A surface tyrosine is the landmark of this site. Its broad ring lies among loops that also display phenylalanines, a proline and several acidic side chains, so a binder meets greasy patches and negative charge side by side. The target is an SNase-like nuclease from Archaea, and the sequence shown may be one domain of it. The binder is a nanobody.

Target sequence: MKAQEPFALTALIALIGVSGCVQQTEPINELGLISYAVDGDTIRLSDGEYVRLIGINSTESGEKCFEEAKKHLASLVNNRLASMQSDEENRDKYGRLLRYVFVDDNFVNLELVESGNAFAFRFEPNTLYSGEFALAEEQARAAGKGCLWSKS

Starting nanobody: QVQLVESGGGLVQAGGSLKVSCAASGRSSTFPAMAWFRQAPGKEREFVSGILGERRIKYADSVKGRFTISRDNTKNTVSLQMDSLKPEDTAVYYCAATRVPRNSLRPESSYSYWGQGTQVTVSS

Structure prediction before any mutation:
Amino acid sequence: MKAQEPFALTALIALIGVSGCVQQTEPINELGLISYAVDGDTIRLSDGEYVRLIGINSTESGEKCFEEAKKHLASLVNNRLASMQSDEENRDKYGRLLRYVFVDDNFVNLELVESGNAFAFRFEPNTLYSGEFALAEEQARAAGKGCLWSKS
Amino acid sequence: QVQLVESGGGLVQAGGSLKVSCAASGRSSTFPAMAWFRQAPGKEREFVSGILGERRIKYADSVKGRFTISRDNTKNTVSLQMDSLKPEDTAVYYCAATRVPRNSLRPESSYSYWGQGTQVTVSS
């Protein structure tokens, strides 16, 4: 009974997904096949789930940049396999998955802000990358990027 | 192009303190994860500390309680405050970063961008 092993992430608990210690483990990246962008901050997975991109807001339907934001997100994610990372909450109050989304070598949430197609949006407790999103928005605005920040 | 540039290295007596910093240059570059590694003469480069986002921080066991990593996203910088320094902390300290933090903060393979390093020497 004496296991001297600190990473005892013991194999005995493998059935519950324990792989050892504490878990100092990094967030588990889950996979999902994306069917299409619903709008500029929401996507639909092939299994029928909806994913709301954490930390950003796009414009609403009927607003000036709505279609451009939706088209931009679609170009990044439609029909692509994504890896996804959760923050503190798994789902919002409407039942959508809350995720950071990565396609190929692209951090989709961050890229939308960097390209001037979404605003940074801090919403507790899901704030893991809020500082990075805020910096990206400041840079995009200063550079006049995208529909949101280009002059017109 | 993006460059990571370390600063703040130097010579310090054992028991002293030193702060190293790393600035990322280049437009439109933000890094969800940044880390410090070090390499002592004749040794393999090893993880020192890493930070994911605003608040997920890891330290190597050998530095816990003595070193503090922090970042300033308004300047796209990461810093390592090193207190209670020991001769065995003598090494070249490297800043590392990635735009896609999918895995553990500890392996070198988690990072795509690296600085040239700054020397820290702790005399006895």
């Amino acid at each position: 009974m004496k296991a001297q092993e600190p990473f005892a992430l013991t194999a005995l608990i493998a059935l519950i997904g324990v792989s050892g210690c504490v878990q100092q483990t990094e967030p588990i990246n889950e996979l999902g096949l994306i069917s299409y962008a619903v709008d500029g901050d929401t996507i639909r997975l092939s299994d029928g789930e909806y994913v709301r991109l954490i930390g950003i807001n796009s414009t609403e339907s009927g607003e000036k940049c709505f279609e451009e934001a939706k088209k931009h997100l679609a170009s990044l994610v439609n029909n692509r396999l994504a890896s996804m990372q959760s923050d503190e909450e798994n789902r919002d109050k409407y039942g959508r998955l809350l995720r950071y989304v990565f396609v190929d070598d692209n951090f989709v949430n961050l890229e939308l802000v960097e390209s001037g197609n979404a605003f940074a949006f801090r919403f507790e407790p899901n704030t893991l990358y809020s500082g990075e999103f805020a910096l990206a928005e400041e840079q995009a605005r200063a550079a006049g990027k995208g529909c949101l920040w280009s002059k017109s | 192009q993006v460059q990571l540039v370390e600063s703040g290295g130097g010579l310090v007596q054992a028991g002293g303190s030193l702060k190293v910093s790393c600035a990322a240059s280049g437009r439109s570059s933000t890094f969800p994860a940044m880390a410090w590694f070090r390499q002592a003469p004749g040794k393999e480069r090893e993880f020192v500390s890493g930070i994911l986002g605003e608040r997920r921080i890891k330290y190597a066991d050998s530095v816990k309680g003595r070193f503090t990593i922090s970042r300033d996203n308004t300047k796209n910088t990461v810093s390592l405050q090193m207190d209670s320094l020991k001769p065995e902390d003598t090494a070249v300290y490297y800043c590392a970063a990635t735009r896609v933090p999918r895995n553990s903060l500890r392996p070198e393979s988690s990072y795509s961008y690296w600085g040239q390093g700054t020397q820290v020497t702790v005399s006895s």

Residues are numbered sequentially along each chain. The tyrosine is Tyr129 of the target. In the starting model, the binder's Pro32 (CDR1), Leu52 (CDR2) and Pro101 (CDR3) all pack against it. Around them, Arg99 forms a salt bridge with target Glu114, and Val100 packs on target Phe102 and Asp105.

The binding labels here come from scoring interfaces in predicted structures; structures and outcomes alike are computed, not measured. Each candidate is compared with the working design, the best one so far.

## Candidate 1: Ser28Trp and Leu105Ala

Problem: In CDR1, Ser28 only grazes the target's Glu114 and Gln139. In CDR3, Leu105 has no steady contact with the target. What does a large aromatic ring at 28, combined with a trimmed side chain at 105, do for binding?

Solution: Predicted affinity is essentially unchanged, and the working design stays as it was. Trp28 makes only slight contact with Glu114, and Ala105 still has no steady partner. Nearby, Ser29 gains hydrogen bonds to Glu114 while Thr30 loses its own, along with its packing on Leu135 and Ala136. These shifts may roughly cancel.

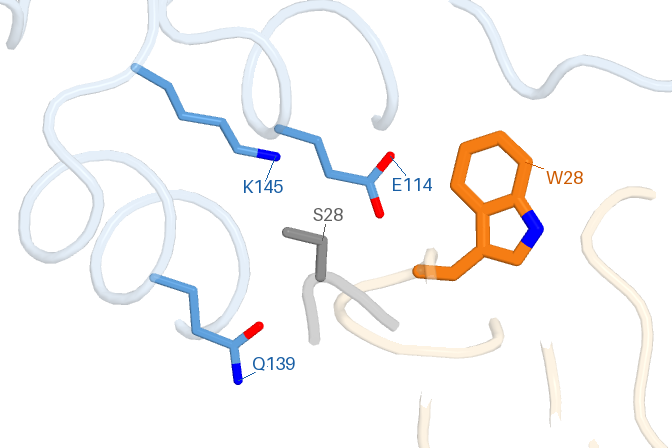
Close-up of Ser28Trp, with the old side chain in gray, the new one in orange and target residues Glu114, Gln139 and Lys145 in blue. Dashes in these pictures mark polar contacts in a single prediction; the discussion ignores those that don't recur across predictions.

## Candidate 2: Thr30Ser and Lys58Glu

Problem: Thr30 in CDR1 hydrogen-bonds to target Glu114 and packs on Leu135 and Ala136. Lys58 in CDR2 has no steady contact. How does the design respond to a smaller hydroxyl residue at 30 and a reversed charge at 58?

Solution: No real change is predicted, so the working design is kept. Ser30 now packs on Leu110 and hydrogen-bonds to the backbone of Glu132, while Glu58 still lacks a steady contact. Serine keeps the hydroxyl but loses a methyl group, so one modest set of contacts has probably replaced another.

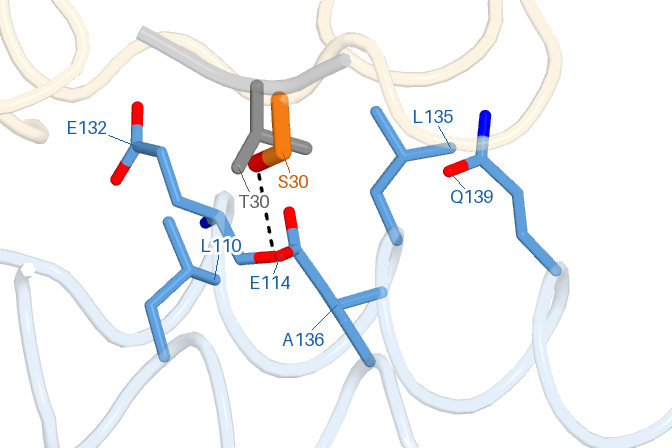
Close-up of Thr30Ser, with target residues Leu110, Glu114, Glu132, Leu135, Ala136 and Gln139.

## Candidate 3: Phe31Ser and Ser104Pro

Problem: Phe31 in CDR1 just brushes target Glu132, and Ser104 in CDR3 packs on target Glu26. Does the interface tolerate a small polar residue at 31 and a rigid one at 104?

Solution: This pair is expected to hurt binding badly, and it is set aside. The model no longer settles on a reliable placement, so no new contacts can be read. Phe31's light contact does not explain so large a drop. Losing a big nonpolar side chain or stiffening CDR3 might contribute, but the two mutations cannot be separated.

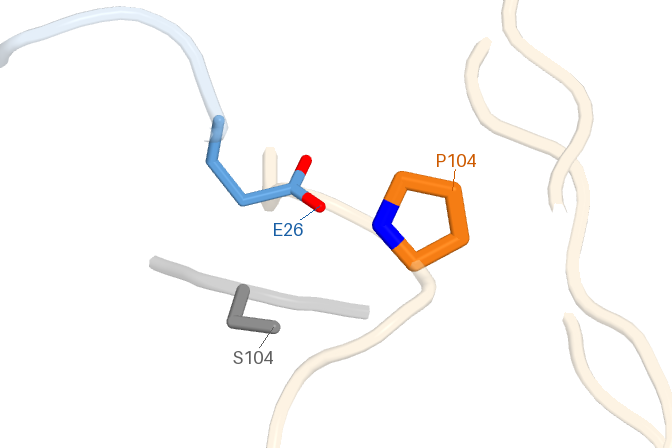
Close-up of Ser104Pro laid onto the earlier design's pose, near target Glu26.

## Candidate 4: Arg102Lys and Asn103Arg

Problem: Arg102 in CDR3 hydrogen-bonds to the backbone of target Asp104. Its neighbor Asn103 lightly touches Glu26 and Asn29. Is a positive charge at 102 enough if its shape changes, with a second one added at 103?

Solution: The candidate is predicted to bind more weakly, so the working design stands. Lys102 only skims Asp105, without the earlier hydrogen bond, and Arg103 has just slight contact with Glu26 and Pro27. Lysine keeps arginine's charge but has fewer hydrogen-bonding groups, which may account for part of the loss.

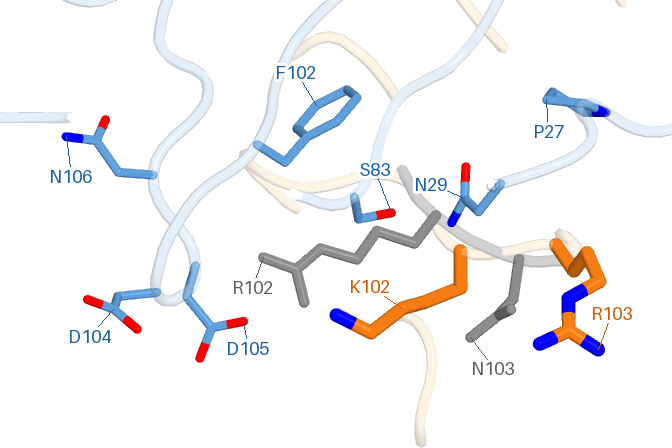
Close-up of Arg102Lys and Asn103Arg, with target residues Pro27, Asn29, Ser83, Phe102, Asp104, Asp105 and Asn106.

## Candidate 5: Leu52Arg and Ser104Thr

Problem: Leu52 in CDR2 packs on Tyr129, and Ser104 in CDR3 packs on Glu26. What follows when a nonpolar side chain beside the tyrosine becomes a long, charged one, and the serine gains a methyl group?

Solution: There is a large predicted gain, and this candidate becomes the working design. Arg52 packs on Pro27 and Tyr129 and hydrogen-bonds to Tyr129; Thr104 packs on Glu26 and Pro27. Elsewhere, Arg56 trades packing on Leu128 for a salt bridge with Glu88, and Arg102's backbone bonds to Gln85. Arginine can offer both packing and polar contact, a plausible advantage here, though the pair shares the credit.

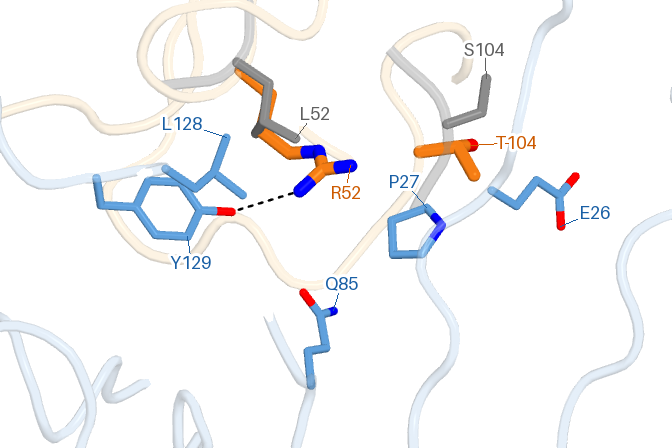
Close-up of Leu52Arg and Ser104Thr, with target residues Glu26, Pro27, Gln85, Leu128 and Tyr129.

## Candidate 6: Thr30Asn and Pro101Met

Problem: In the working design, Thr30 only lightly touches a patch that includes Leu110, Leu135 and Ala136. Pro101 in CDR3 packs on Phe102, Phe107 and Tyr129. Can asparagine serve at 30 while a flexible methionine replaces the proline?

Solution: Predicted affinity is far lower, and the mutations are not carried forward. With no dependable pose, the new contacts are unknown. Methionine is nonpolar like proline but much more flexible, which may not suit this aromatic pocket; asparagine's share of the harm remains open.

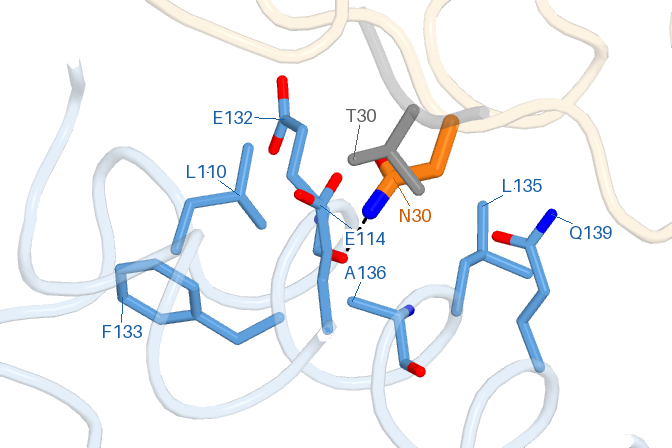
Close-up of Thr30Asn, with target residues Leu110, Glu114, Glu132, Phe133, Leu135, Ala136 and Gln139.

## Candidate 7: Ser29Asn and Pro101Ile

Problem: Ser29 in CDR1 barely reaches target Gln139, while Pro101 still packs on Phe102, Phe107 and Tyr129. Can a branched nonpolar side chain take the proline's place, with asparagine at 29?

Solution: The pair is predicted to diminish binding severely, so the working design is unchanged. Again the model gives no trustworthy pose to interpret. Isoleucine is nonpolar too, which hints that greasiness alone does not replace proline at 101, although Ser29Asn may also have contributed.

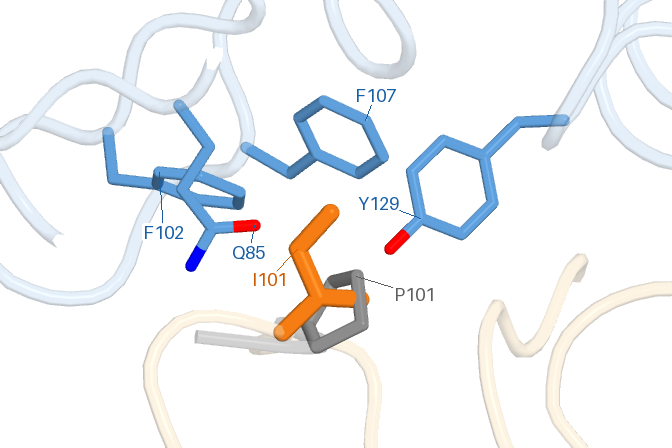
Close-up of Pro101Ile laid onto the earlier design's pose, with target residues Gln85, Phe102, Phe107 and Tyr129.

## Candidate 8: Thr30Ile and Asn103Gly

Problem: Thr30 makes only light contact with Leu110, Glu114, Glu132, Leu135, Ala136 and Gln139. Asn103 grazes Pro27. What happens with a larger nonpolar side chain at 30 and none at all at 103?

Solution: This candidate is predicted to bind more tightly and becomes the working design. Ile30 packs firmly on Leu110, Glu132, Leu135 and Ala136, whereas Gly103 still only grazes Pro27. Arg52 and Arg56 gain packing on Leu128, though Arg52 loses its hydrogen bond to Tyr129. Isoleucine's nonpolar bulk suits the leucines and alanine, a likely but not isolated source of the gain.

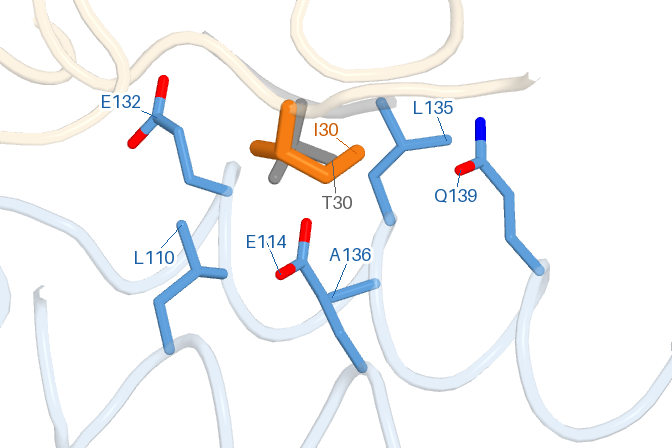
Close-up of Thr30Ile, with target residues Leu110, Glu114, Glu132, Leu135, Ala136 and Gln139.

## Candidate 9: Arg52Ile and Arg55Ile

Problem: Arg52 packs on Pro27, Leu128 and Tyr129. Arg55, also in CDR2, lightly touches Pro125 and Thr127. Are these arginines useful mainly for their bulk, so that isoleucines could stand in?

Solution: A large predicted loss follows, and both arginines stay. Ile52 still packs on Leu128 and Tyr129 but not Pro27, and Ile55 packs on Leu128. Glu54's backbone bond to Leu128, Pro101's packing on Phe107 and a backbone bond from Arg102 to Asn29 all disappear. Removing two positive charges near the acidic Glu26, Asp87 and Glu88 is a probable cost.

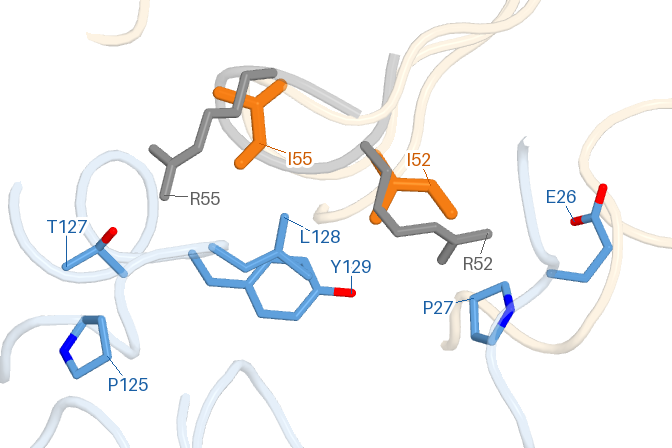
Close-up of Arg52Ile and Arg55Ile, with target residues Glu26, Pro27, Pro125, Thr127, Leu128 and Tyr129.

## Candidate 10: Pro32Ile and Pro101Tyr

Problem: Pro32 packs on Phe107, Leu110 and Tyr129; Pro101 packs on Phe102, Phe107 and Tyr129. Can isoleucine and tyrosine replace these two prolines?

Solution: Binding is expected to suffer greatly, so the working design keeps both prolines. Ile32 packs on Phe102, Phe107 and Tyr129. Tyr101 moves to other partners, hydrogen-bonding to Glu26 and packing on Pro27 and Gln85. It makes new contacts but gives up the aromatic cluster, which may be the poorer bargain; the contacts do not show which mutation does more damage.

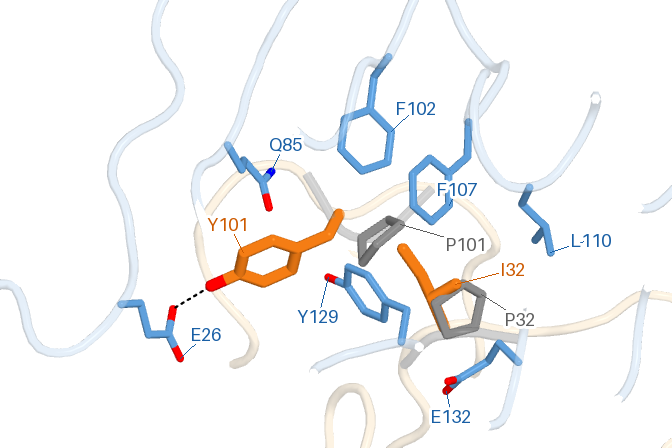
Close-up of Pro32Ile and Pro101Tyr, with target residues Glu26, Gln85, Phe102, Phe107, Leu110, Tyr129 and Glu132.

## Candidate 11: Gly53Leu and Val100Ile

Problem: Gly53 in CDR2 lightly touches Leu128, Tyr129 and Glu132. Val100 in CDR3 packs on Phe102, Asp105 and Asn106. Is there room for a leucine at 53 and one extra carbon at 100?

Solution: Predicted affinity falls sharply, and the working design remains in place. No reliable pose emerges, so the replacements' contacts cannot be described. Both mutations add bulk where the old residues already sit against the target, so crowding is a reasonable suspicion, but not a demonstrated cause.

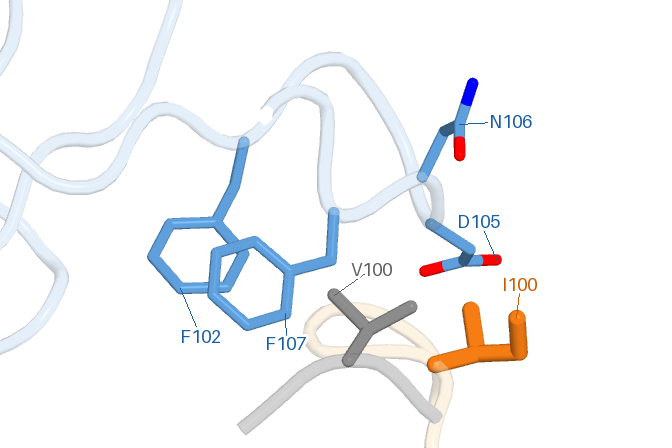
Close-up of Val100Ile, with target residues Phe102, Asp105, Asn106 and Phe107.

## Candidate 12: Arg52Leu and Thr104Ser

Problem: Arg52 packs on Pro27, Leu128 and Tyr129, and Thr104 packs on Glu26. These mutations restore the starting residues at both positions. Does the working design, now with Ile30 and Gly103, still depend on the replacements?

Solution: It is predicted to bind more weakly with them reversed, so Arg52 and Thr104 remain. Leu52 retains the same three packing partners, but Ser104 loses steady contact. Pro101's packing on Phe107 and Arg102's backbone bond to Gln85 also go. Since leucine keeps the packing, arginine's charge may matter, alongside threonine's extra methyl.

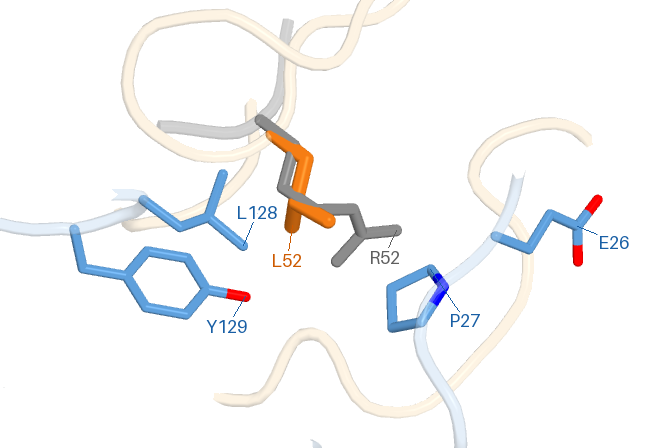
Close-up of Arg52Leu, with target residues Glu26, Pro27, Leu128 and Tyr129.

## Candidate 13: Pro32Glu and Val100Ile

Problem: Pro32 packs on Phe107, Leu110 and Tyr129, while Val100 packs on Phe102, Asp105 and Asn106. What does a negative charge at 32 do, alongside a slightly larger residue at 100?

Solution: The pair is predicted to weaken binding drastically and is dropped. The model offers no dependable pose. A charged glutamate is poorly matched to the nonpolar surroundings of Pro32, a likely problem, but Val100Ile shares the uncertainty.

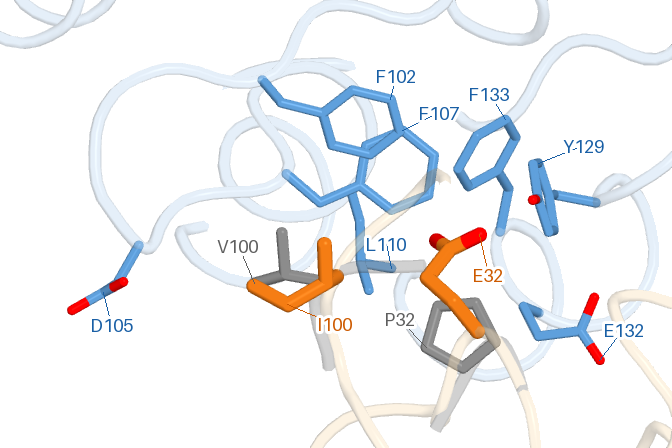
Close-up of Pro32Glu and Val100Ile laid onto the earlier design's pose, with target residues Phe102, Asp105, Phe107, Leu110, Tyr129, Glu132 and Phe133.

## Candidate 14: Arg56Lys and Thr104Ala

Problem: Arg56 in CDR2 forms salt bridges with Asp87 and Glu88 and packs on Leu128. Thr104 packs on Glu26. Can shorter or simpler side chains do these jobs?

Solution: Predicted binding holds about level, so the working design is not replaced. Lys56 keeps the packing on Leu128 without the salt bridges, and Ala104 only brushes Glu26 and Pro27. Arg55 gains packing on Leu128 as Arg52 loses it. The salt bridges from position 56 therefore seem dispensable, at least in this combination.

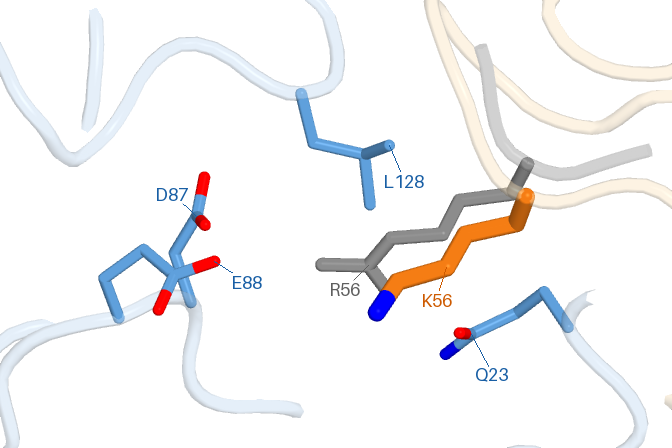
Close-up of Arg56Lys, with target residues Gln23, Asp87, Glu88 and Leu128.

## Candidate 15: Phe31Tyr and Gly53Ala

Problem: Phe31 barely meets Glu132, and Gly53 lightly touches Leu128, Tyr129 and Glu132. What is the effect of adding one hydroxyl at 31 and one methyl at 53?

Solution: These small changes bring a large predicted loss, and the working design is retained. Tyr31 has no steady contact. Ala53 does pack on Leu128 and Tyr129, but Arg52's packing on Leu128, Glu54's backbone bond to Leu128 and Asn73's packing on Gly131 vanish. The added methyl may push neighboring contacts apart, though Phe31Tyr could also contribute.

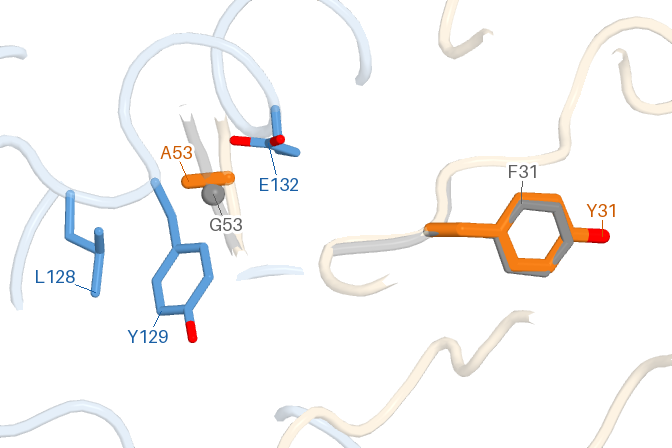
Close-up of Phe31Tyr and Gly53Ala, with the old binder laid onto the new pose and target residues Leu128, Tyr129 and Glu132.

## Candidate 16: Glu54Asn and Arg56Tyr

Problem: Glu54 in CDR2 bonds to Leu128 backbone to backbone. Arg56 forms salt bridges with Asp87 and Glu88 and packs on Leu128. What happens when one loses its negative charge and the other becomes aromatic?

Solution: The mutations are predicted to boost binding, and this candidate becomes the working design. Asn54 keeps the backbone bond, adds a side-chain hydrogen bond to the backbone of Thr127, and packs on Leu128. Tyr56 packs across Gln24, Glu26, Pro27 and Leu128. Its broad ring probably suits this mixed surface, but Asn54 may deserve part of the credit.

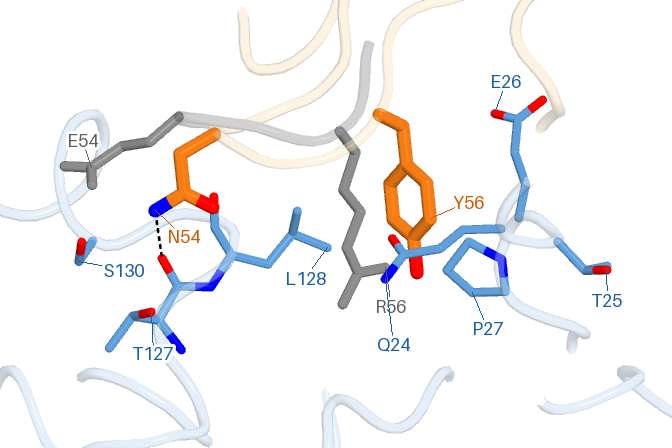
Close-up of Glu54Asn and Arg56Tyr, with target residues Gln24, Thr25, Glu26, Pro27, Thr127, Leu128 and Ser130.

## The overall best

The best design overall is this last working design, with a large predicted gain over the start. It carries Thr30Ile, Leu52Arg, Glu54Asn, Arg56Tyr, Asn103Gly and Ser104Thr.

Final nanobody: QVQLVESGGGLVQAGGSLKVSCAASGRSSIFPAMAWFRQAPGKEREFVSGIRGNRYIKYADSVKGRFTISRDNTKNTVSLQMDSLKPEDTAVYYCAATRVPRGTLRPESSYSYWGQGTQVTVSS

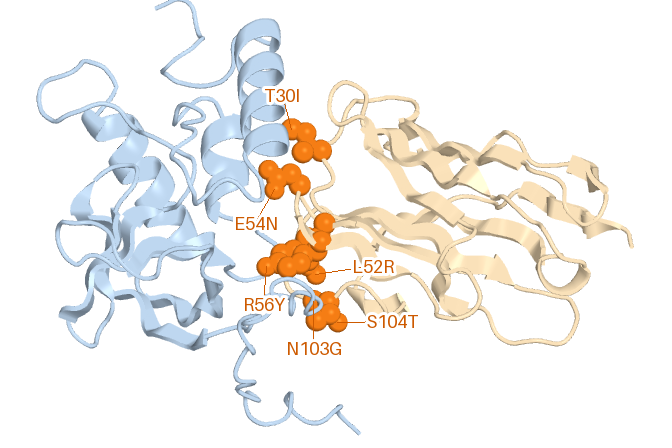
The whole final complex, with the target in pale blue, the binder in pale orange and the side chains that differ from the start as orange spheres.

## What this target wants from a binder

The predictions favor compact, nonpolar residues around Tyr129. Pro32 and Pro101 pack there together, and every replacement tried at either position came with a large predicted loss, always alongside another mutation. Val100 is best left alone as well: isoleucine fared badly in two different pairings.

At position 30, facing Leu110, Leu135 and Ala136, a nonpolar side chain such as isoleucine looks favorable. Serine was neutral, and asparagine appeared only in a poor pair.

CDR2 calls for a mixture. Arg52 is favored over leucine or isoleucine, and in the final model it forms a salt bridge with Glu26. Arg55 pairs with Asp87 and Glu88, so positive charge is worth keeping there. Position 56 seems more open: lysine was tolerated, and tyrosine came with a gain. Asn54 adds polar contact with the loop backbone. Gly53 is best kept small, since even alanine appeared in a much weaker candidate.

In CDR3, Arg102 is preferable to lysine, with the usual doubt about its partner mutation. Threonine at 104 is a sensible choice, but its own contribution looks modest. Above all, the predictions advise against negative charge or extra bulk in the tight nonpolar contacts, and against judging a residue by its direct contacts alone: Phe31 scarcely touches the target, yet both pairs that changed it fared far worse.